Antibody Fv design against a DUF2508 domain-containing protein from Bacillota

Target sequence: MDEKVAFPAIIEELITNAKGNTQAFRSAIDKDDKLFLSGKQLAYYEVLLTIHNRLVSADEELKDYGLDICLEKEIL

Starting Fv, with the heavy and light chains each numbered sequentially: VH: QVQLVQSGAEVKKPGASVKVSCKASGYNFLVVYIHWVRQAPGQRLEWMGDILPLLNEKGYNQKFKGRVTITRDTSASTAYMELSSLRSEDTAVYYCARQFFSQIDSWGQGTLVTVSS VL: DIVMTQSPLSLPVTPGEPASISCRSRQSPLHIDLKKHLAWYLQKPGQSPQLLIYKASNRASGVPDRFSGSGSGTDFTLKISRVEAEDVGVYYCFQNLLNSSTFGGGTKLEIK

Co-folded model of the target and the binder:
């Protein structure tokens, strides 16, 4: 019950936070901050890619999870 | 082990362009700055620009802005520097270099570009 | 723009003696403390530059402890406690700020 609602909501929050991190990266003016935020963005991408690949392996419909997107275009 | 392997030496005529490649291995190419630095014969090191590959963030030395273009291919872990409208004073060894943490810690082998009529 | 001035430009040294190299920045209109962004490189004859010191005073991995860096603000110093023949080359300071990076003019260290 809660998992059917919670898991798609968790994925949506991860995507939202990843896009927010891109905004933080664009706004940073210190190279150390840019390096940190770039590493953080890669982590979001890898987590979302892991979720994507597990859903595909389980024959799940990606659109039910909001992952019928190109992660490279949306997150990177 | 970190490696930066550059494309081979080039001979160009004035007015042409050159594109030097820098293939990275042994680290995560996407989240580390790559710098481009040149050195004309007998002269000081001269910073040209940099790139942070994941989000395609670039910086350029104003001296070269307009003639230099820095790009990357994320799937090939390769950075590129293209210098256009070549002149004889552009004859130099061109280096790519990796910044880890706060400073450059690894250099490519260098690419000699010779501009002659 | 930040201008990095090194002195001396040429430094002949007898083996076993100390050496000292200065790097000063001129910044207009701002006066940024470069300590976190200042590095020293050695370019040996025929080789690519190698990192010696980062963040003004930290030795890079594999760099002998006869090399030390100091300074803050706009004035920085590289010292070699006892120069060896392998230390011959050109020494550069380097500042690495966002949208601005600059090498100093270099100091050529030679054995007398």
């Amino acid at each position: 019950m809660d998992e059917k609602v919670a898991f798609p909501a968790i994925i949506e929050e991860l995507i939202t936070n990843a896009k927010g991190n891109t905004q933080a990266f664009r706004s940073a003016i210190d190279k150390d901050d840019k390096l940190f935020l770039s590493g953080k963005q890669l982590a979001y991408y890898e987590v979302l890619l892991t979720i994507h690949n597990r859903l595909v392996s389980a024959d799940e419909e990606l659109k039910d999870y909001g992952l019928d997107i190109c992660l490279e275009k949306e997150i990177l | 082990q970190v490696q930066l392997v550059q494309s081979g030496a080039e001979v160009k005529k004035p007015g042409a362009s050159v594109k030097v490649s820098c293939k990275a291995s042994g680290y995560n190419f996407l989240v580390v700055y790559i710098h481009w630095v040149r050195q004309a014969p007998g002269q000081r090191l001269e910073w040209m620009g940099d790139i942070l590959p994941l989000l395609n963030e670039k910086g350029y030395n104003q001296k070269f802005k307009g003639r230099v273009t820095i790009t990357r291919d994320t799937s090939a872990s390769t950075a590129y520097m293209e210098l256009s409208s070549l002149r004889s004073e552009d004859t130099a060894v061109y280096y790519c270099a990796r910044q880890f943490f706060s400073q450059i810690d690894s250099w490519g082998q260098g690419t000699l570009v010779t501009v002659s009529s | 723009d930040i201008v990095m001035t090194q002195s001396p430009l040429s430094l002949p040294v007898t083996p076993g003696e100390p050496a000292s190299i200065s790097c000063r920045s001129r910044q207009s209109p701002l006066h940024i403390d470069l300590k976190k962004h200042l590095a020293w490189y050695l370019q040996k004859p025929g080789q690519s530059p190698q990192l010696l010191i980062y963040k003004a005073s930290n030795r890079a991995s594999g760099v002998p402890d006869r090399f030390s860096g100091s300074g803050s603000g706009t004035d920085f110093t590289l010292k070699i406690s006892r120069v060896e023949a392998e230390d011959v080359g050109v020494y550069y300071c380097f500042q690495n700020l966002l949208n601005s990076s600059t090498f100093g003019g270099g100091t050529k260290l030679e054995i007398k």

All structures and binding outcomes here are computed predictions, with no affinity measurements behind them.

Trial 1. Heavy L54P weakened the modelled interaction relative to the starting design, which served as the first parent. In CDR-H2, heavy L54 had rested against target Q41, L42 and L76, whereas the proline variant could not be placed reliably on the target. Proline has less reach than leucine and restricts the backbone, so either a loss of nonpolar contact or a distorted loop could have been responsible. The parent was kept.

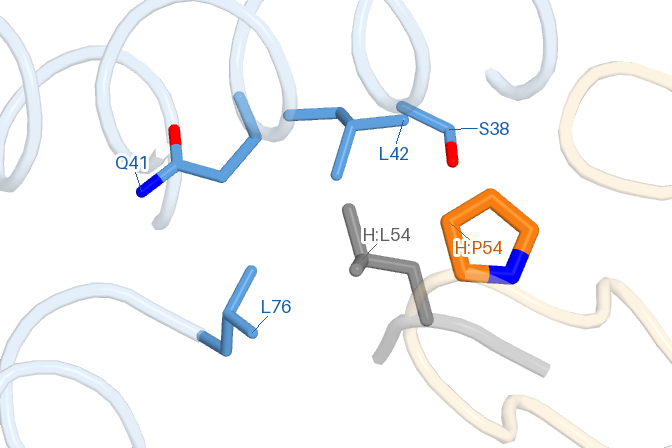
Heavy L54P near target S38, Q41, L42 and L76, with the old side chain in gray, the new one in orange and target residues in blue. Throughout, dashed lines are the polar contacts of just the one model drawn; a bond that most other predictions lack is treated as absent in the text.

Trial 2. With heavy Y33L, the modelled interaction became much weaker. The CDR-H1 tyrosine had lain against target K31 and L35, and no dependable binding arrangement emerged for the leucine variant. An aromatic ring offers a broad face to both a leucine and the hydrocarbon stem of a lysine. The result suggested that being hydrophobic was not enough here, and that the size or flatness of the ring mattered. Tyrosine stayed.

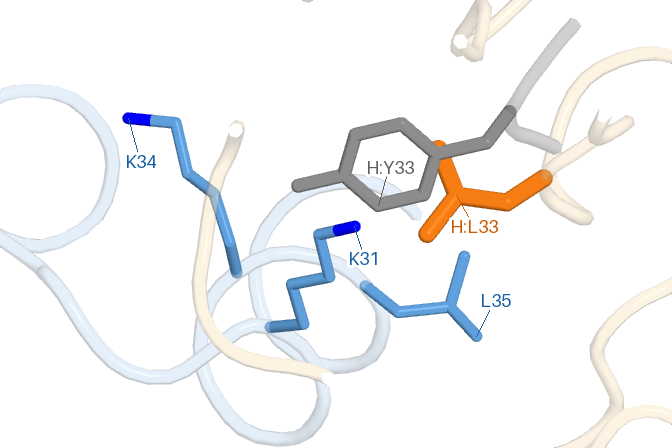
Heavy Y33L beside target K31, K34 and L35.

Trial 3. Heavy L30I gave a weaker modelled interaction and was dropped. Heavy L30, in CDR-H1, had only grazed target S38 and L42, yet the isoleucine variant had no well-defined position on the target. Such marginal contact did little to explain the loss. Isoleucine branches closer to the backbone than leucine does, and may have been harder for the loop to accommodate.

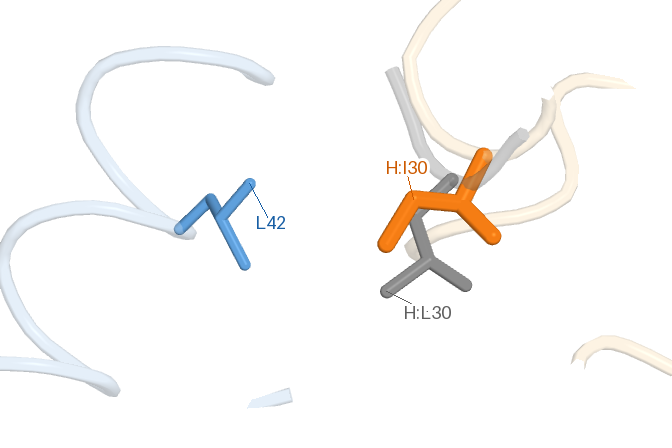
Heavy L30I and target L42.

Trial 4. Heavy L55M made the modelled interaction much stronger. The leucine at this CDR-H2 position had contacted target F25, Q41 and L76. Methionine preserved that arrangement, extended it to target T22 and added a backbone hydrogen bond to target R26. Its longer, unbranched side chain is flexible and still largely nonpolar, which probably let it settle more closely among the phenylalanine ring and its neighbours. This variant became the parent.

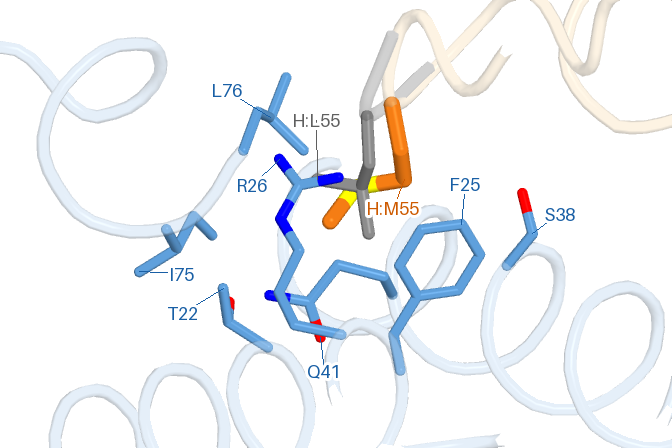
Heavy L55M among target T22, F25, R26, S38, Q41, I75 and L76.

Trial 5. After heavy N28F, the modelled interaction was far weaker than the parent's. Heavy N28 sat at the edge of the interface in CDR-H1, just brushing target L42. Phenylalanine found no lasting contact with the target, and farther away light L98 lost its contact with target K31. The large ring thus added hydrophobic surface without gaining a partner. It may also have shifted the way the Fv sat, although the contacts did not fully account for so large a drop. The change was discarded.

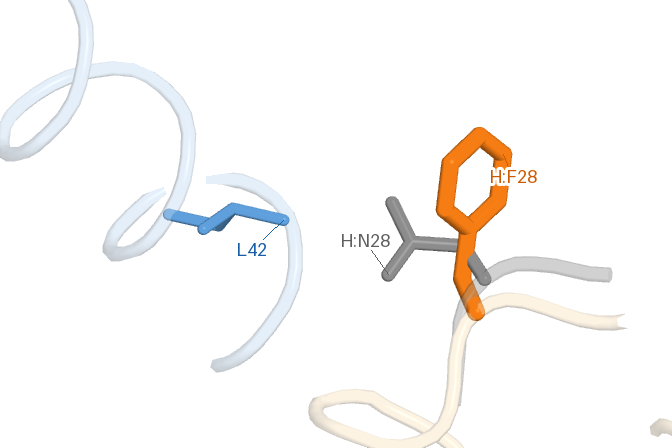
Heavy N28F and target L42.

Trial 6. Combining heavy N28S + L52V + E57P weakened the modelled interaction greatly. In the parent, heavy N28 had been only at the fringe of target L42, but the CDR-H2 residues were well engaged. Heavy L52 lay against target F25, K34, L35 and S38, while heavy E57 touched F25 and K34 and formed a salt bridge with that lysine. The variant yielded no trustworthy complex. Valine shortened a central side chain, and proline removed a charge while constraining the loop. Either was a plausible cause, but the trial could not separate the changes, and none was kept.

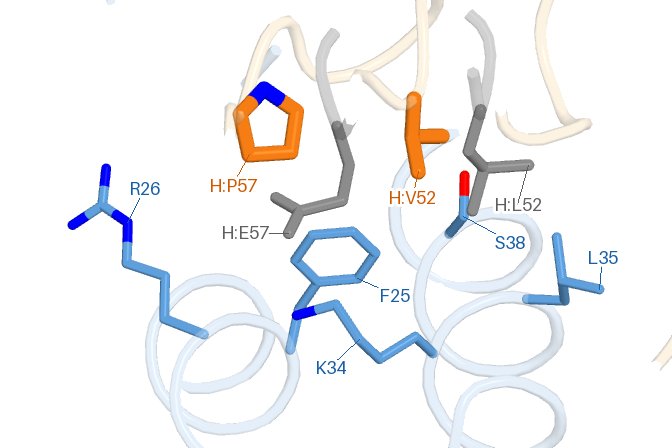
Heavy L52V and E57P with target F25, R26, K34, L35 and S38.

Trial 7. Heavy L52N alone left the modelled interaction much weaker. Asparagine still touched target F25 and made a hydrogen bond to S38, but gave up the leucine's nonpolar contacts with K34, L35 and S38. Elsewhere, heavy L54 gained contact with target S38, and heavy S102 formed a backbone hydrogen bond to target D32. Heavy V31 drew away from target G39, and heavy E57 no longer lay against the side chain of target K34. With this parent's surrounding residues, the new polar contacts apparently did not repay the lost packing. The parent was unchanged.

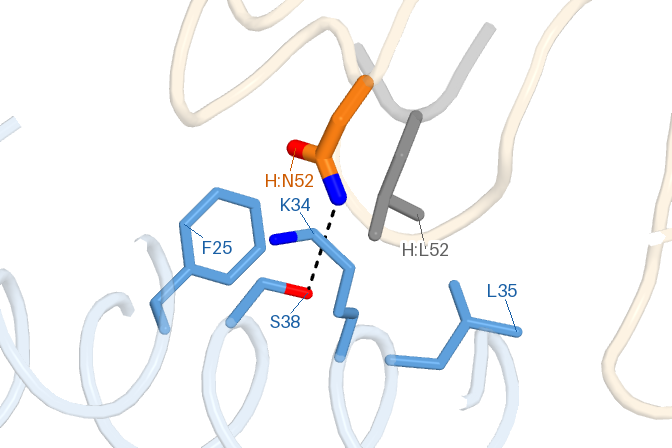
Heavy L52N facing target F25, K34, L35 and S38.

Trial 8. Light L30P left the modelled interaction about the same. Neither leucine nor proline at this CDR-L1 position made sustained contact with the target, and the only difference noted was that heavy L52 lost touch with target L35. The position seemed to tolerate a constrained residue, as might be expected away from the binding surface. The change brought no clear benefit and was not carried forward.

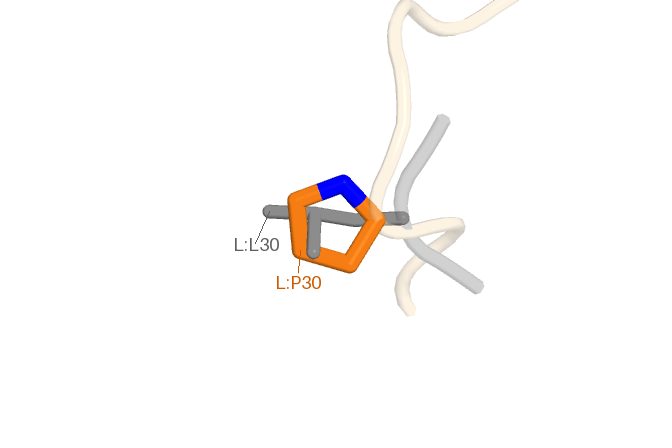
Light L30P, with no target residue near enough to be drawn.

Trial 9. The modelled interaction weakened with heavy L54V + heavy I104N + light L97G. Valine at heavy 54 retained target L42 and picked up S38, but no longer reached Q41 or L76. Heavy 104, in CDR-H3, stayed clear of the target with either residue, and light 97, in CDR-L3, only skimmed target K31 before and after. Heavy L30 gained contact with target L42, while heavy V31 lost G39 and both heavy L52 and E57 lost their packing against K34. The shorter side chain at heavy 54 was the most visible suspect, though this trial did not isolate it. The set was dropped.

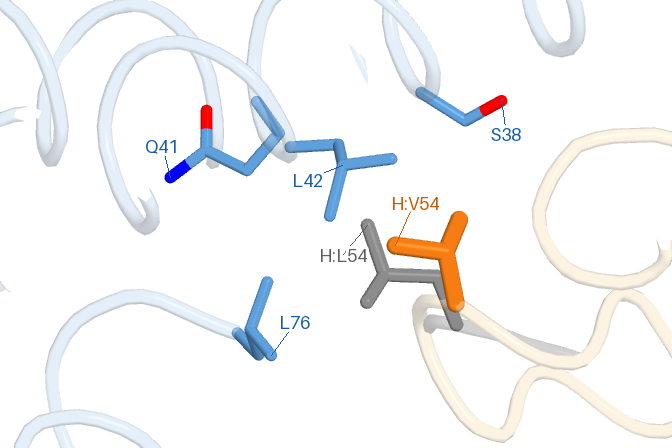
Heavy L54V with target S38, Q41, L42 and L76.

Trial 10. Made by itself, heavy L54V produced a much weaker modelled interaction. Valine again exchanged target Q41 and L76 for S38 while holding on to L42. Heavy L30 gained target L42 and heavy M55 gained S38, but heavy V31 lost G39, and heavy L52 and E57 again lost packing against K34. This change was therefore enough to cause a loss, though the contacts did not show why the drop had been milder in trial 9. Together with the proline result, it suggested that heavy 54 needed the reach of leucine to span target L42 and L76. Leucine was retained.

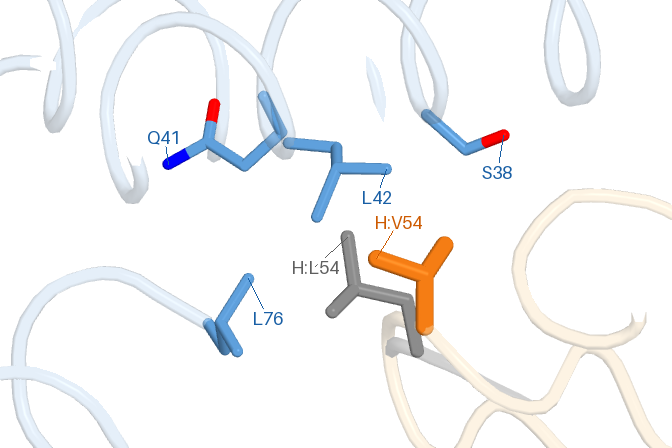
Heavy L54V, as a single change, next to target S38, Q41, L42 and L76.

Trial 11. Heavy V31M + heavy Y33D + light L98V sharply weakened the modelled interaction. Heavy V31 had fitted against target S38, G39 and L42, heavy Y33 had covered K31 and L35, and light L98 in CDR-L3 had contacted I29, K31 and K34. The variant's placement on the target was too uncertain to assign new contacts. Methionine may have crowded the surface at G39, aspartate removed the ring and put a charge near L35, and valine shortened the light chain's reach. Losing the tyrosine had already been costly in trial 2, but the share due to each change here was unknown. All were rejected.

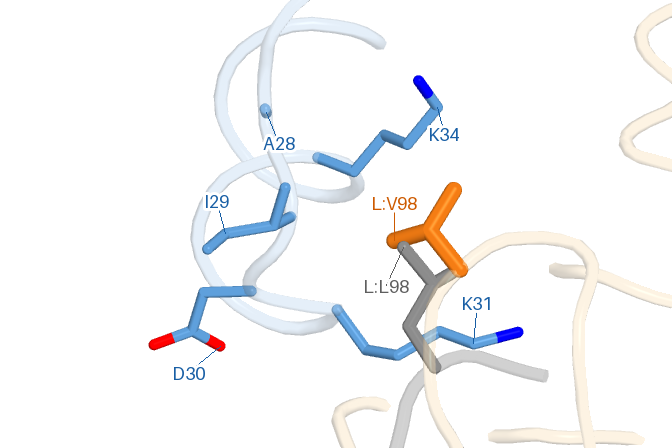
Light L98V alongside target A28, I29, D30, K31 and K34.

Trial 12. Heavy N28S + L52N + P53V strengthened the modelled interaction. Heavy S28 gave up the asparagine's faint contact with target L42, and heavy 53 had no persistent target contact as either proline or valine. As in trial 7, heavy N52 touched target F25 and hydrogen-bonded to S38 in place of the leucine's broader packing. Around it, heavy L30 gained target L42, heavy V31 traded L42 for L35, and heavy L54 gained S38, while heavy E57 lost its packing against K34. Since L52N alone had been strongly unfavorable, the gain depended on one or both accompanying changes. Replacing the neighbouring proline may have let CDR-H2 settle differently, but no variant tested that separately. The whole set was carried into the new parent.

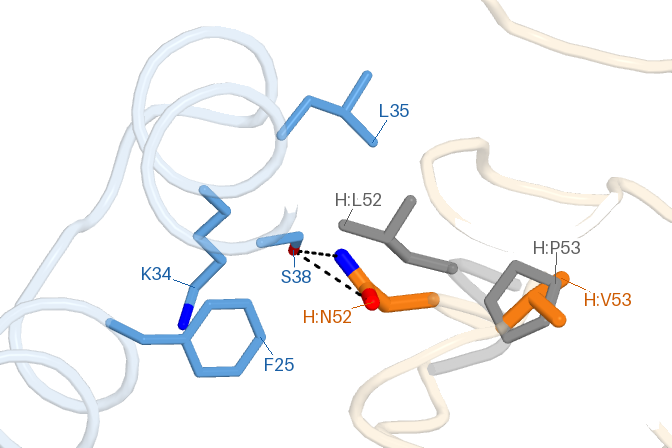
Heavy L52N and P53V near target F25, K34, L35 and S38.

Trial 13. A far weaker modelled interaction followed heavy D50A. The CDR-H2 aspartate had formed a salt bridge with target K31, and alanine made no stable contact in its place. Heavy Q99 gained contact with target L35, and light L98 gained a backbone hydrogen bond to K31. However, heavy L54 lost target Q41, heavy M55 lost L76 and heavy F101 lost its packing against D32. These scattered losses suggested that the charge pair helped position the whole Fv as well as neutralizing the lysine. Aspartate was kept.

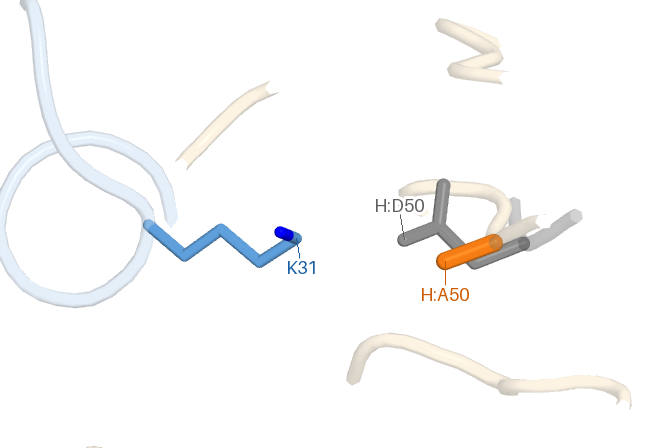
Heavy D50A opposite target K31.

Trial 14. With heavy N52L + heavy I104N + light S100Q, the modelled interaction was essentially unchanged. Restoring leucine gave up the hydrogen bond to target S38 and recovered packing on K34, L35 and S38 alongside F25. Heavy 104 and light 100, both in CDR3 loops, had no steady target contact before or after. Heavy E57 regained packing on target K34, light N96 packed against K31, and light K55 formed a salt bridge with D32. In exchange, heavy V31 lost target S38, heavy L54 lost Q41, and light L97 lost its backbone hydrogen bond to K31. Gains and losses apparently balanced, which argued against asparagine being essential at heavy 52. The parent stood.

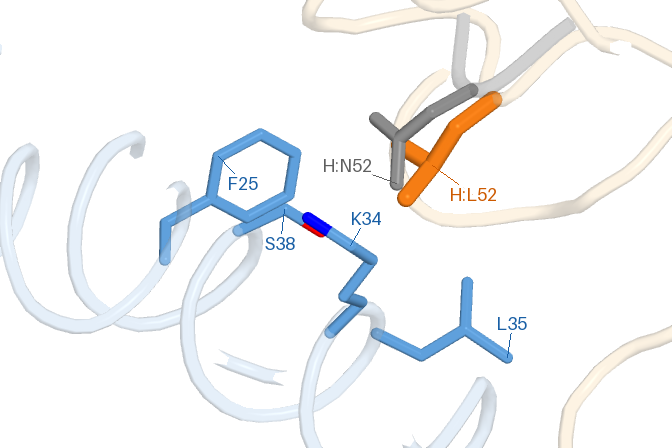
Heavy N52L with target F25, K34, L35 and S38.

Trial 15. Heavy V31K + N52W + M55F made the modelled interaction much weaker. In the parent, heavy V31 sat against target L35, S38 and G39, heavy N52 touched F25 and hydrogen-bonded to S38, and heavy M55 contacted F25, Q41 and L76. No convincing bound arrangement was found for the variant. Every replacement was bulkier, and lysine also brought a charge to a largely nonpolar patch. Crowding was a reasonable explanation, but no single change could be blamed, and none was adopted.

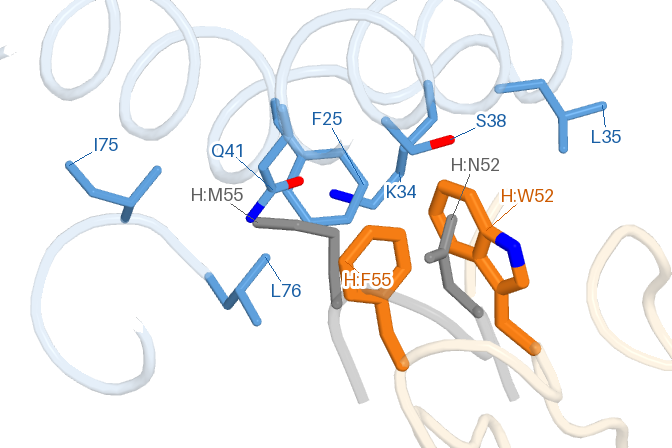
Heavy M55F and N52W among target F25, K34, L35, S38, Q41, I75 and L76.

Trial 16. Under heavy E57I, the modelled interaction grew much weaker. Glutamate had both lain against target F25 and formed a salt bridge with K34, and the isoleucine variant did not settle into a reliable complex. Isoleucine could in principle pack on a phenylalanine, but it could not pair with the lysine's charge. That loss, shared by the proline variant in trial 6, was the likeliest explanation. Glutamate remained.

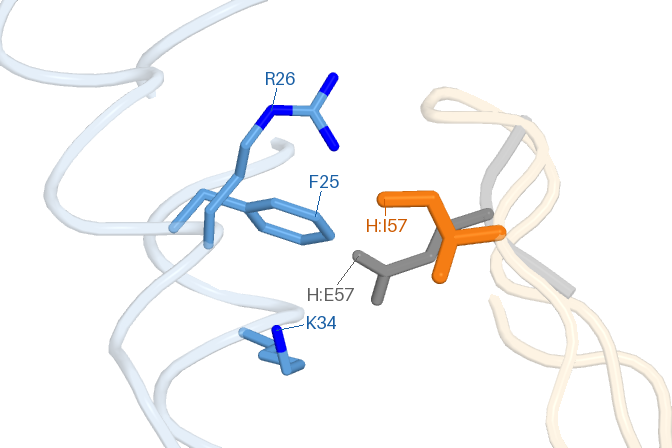
Heavy E57I beside target F25, R26 and K34.

The best design overall came from trial 12 and carried heavy N28S + L52N + P53V + L55M. Its modelled interaction was much stronger than the starting design's, and its interface was predicted with confidence.

Final sequence: VH: QVQLVQSGAEVKKPGASVKVSCKASGYSFLVVYIHWVRQAPGQRLEWMGDINVLMNEKGYNQKFKGRVTITRDTSASTAYMELSSLRSEDTAVYYCARQFFSQIDSWGQGTLVTVSS VL: DIVMTQSPLSLPVTPGEPASISCRSRQSPLHIDLKKHLAWYLQKPGQSPQLLIYKASNRASGVPDRFSGSGSGTDFTLKISRVEAEDVGVYYCFQNLLNSSTFGGGTKLEIK

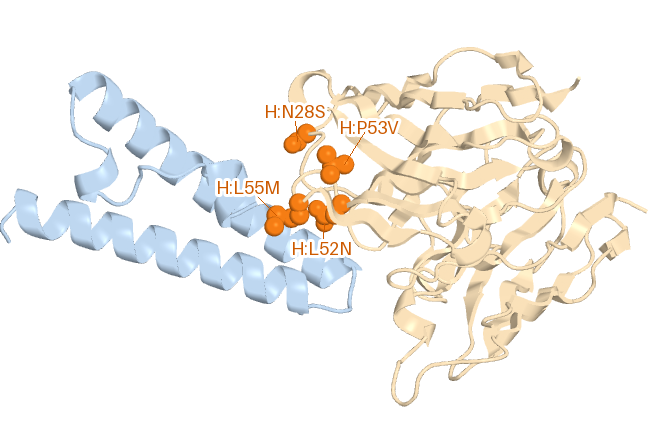
The whole final complex, with the target in pale blue, the binder in pale orange and side chains that differ from the start as orange spheres.

Across this mostly helical site, the predictions favored nonpolar packing supported by acidic partners for the target's lysines: heavy D50 for K31 and heavy E57 for K34. They also favored an aromatic ring at heavy 33 over target K31 and L35, leucine at heavy 54 reaching Q41, L42 and L76, and flexible methionine at heavy 55 against F25, Q41 and L76. Heavy L30 against target L42 and the compact heavy V31 against L35, S38 and G39 completed that surface. Heavy 52 depended on context, with asparagine and leucine both workable in the presence of heavy S28 and V53.

Other modelled contacts were less directly tested. Heavy F101 covered target D32, L35 and F36, and heavy S102 hydrogen-bonded to D32. Light N96, light S101 and the backbone of light L97 hydrogen-bonded to target K31, while light L98 lay against I29, K31 and K34. The predictions disfavored removing either acidic partner, shortening heavy 54, replacing the heavy 33 ring, or introducing isoleucine at heavy 30 or phenylalanine at heavy 28. They also disfavored enlarging heavy 31, 52 and 55 together.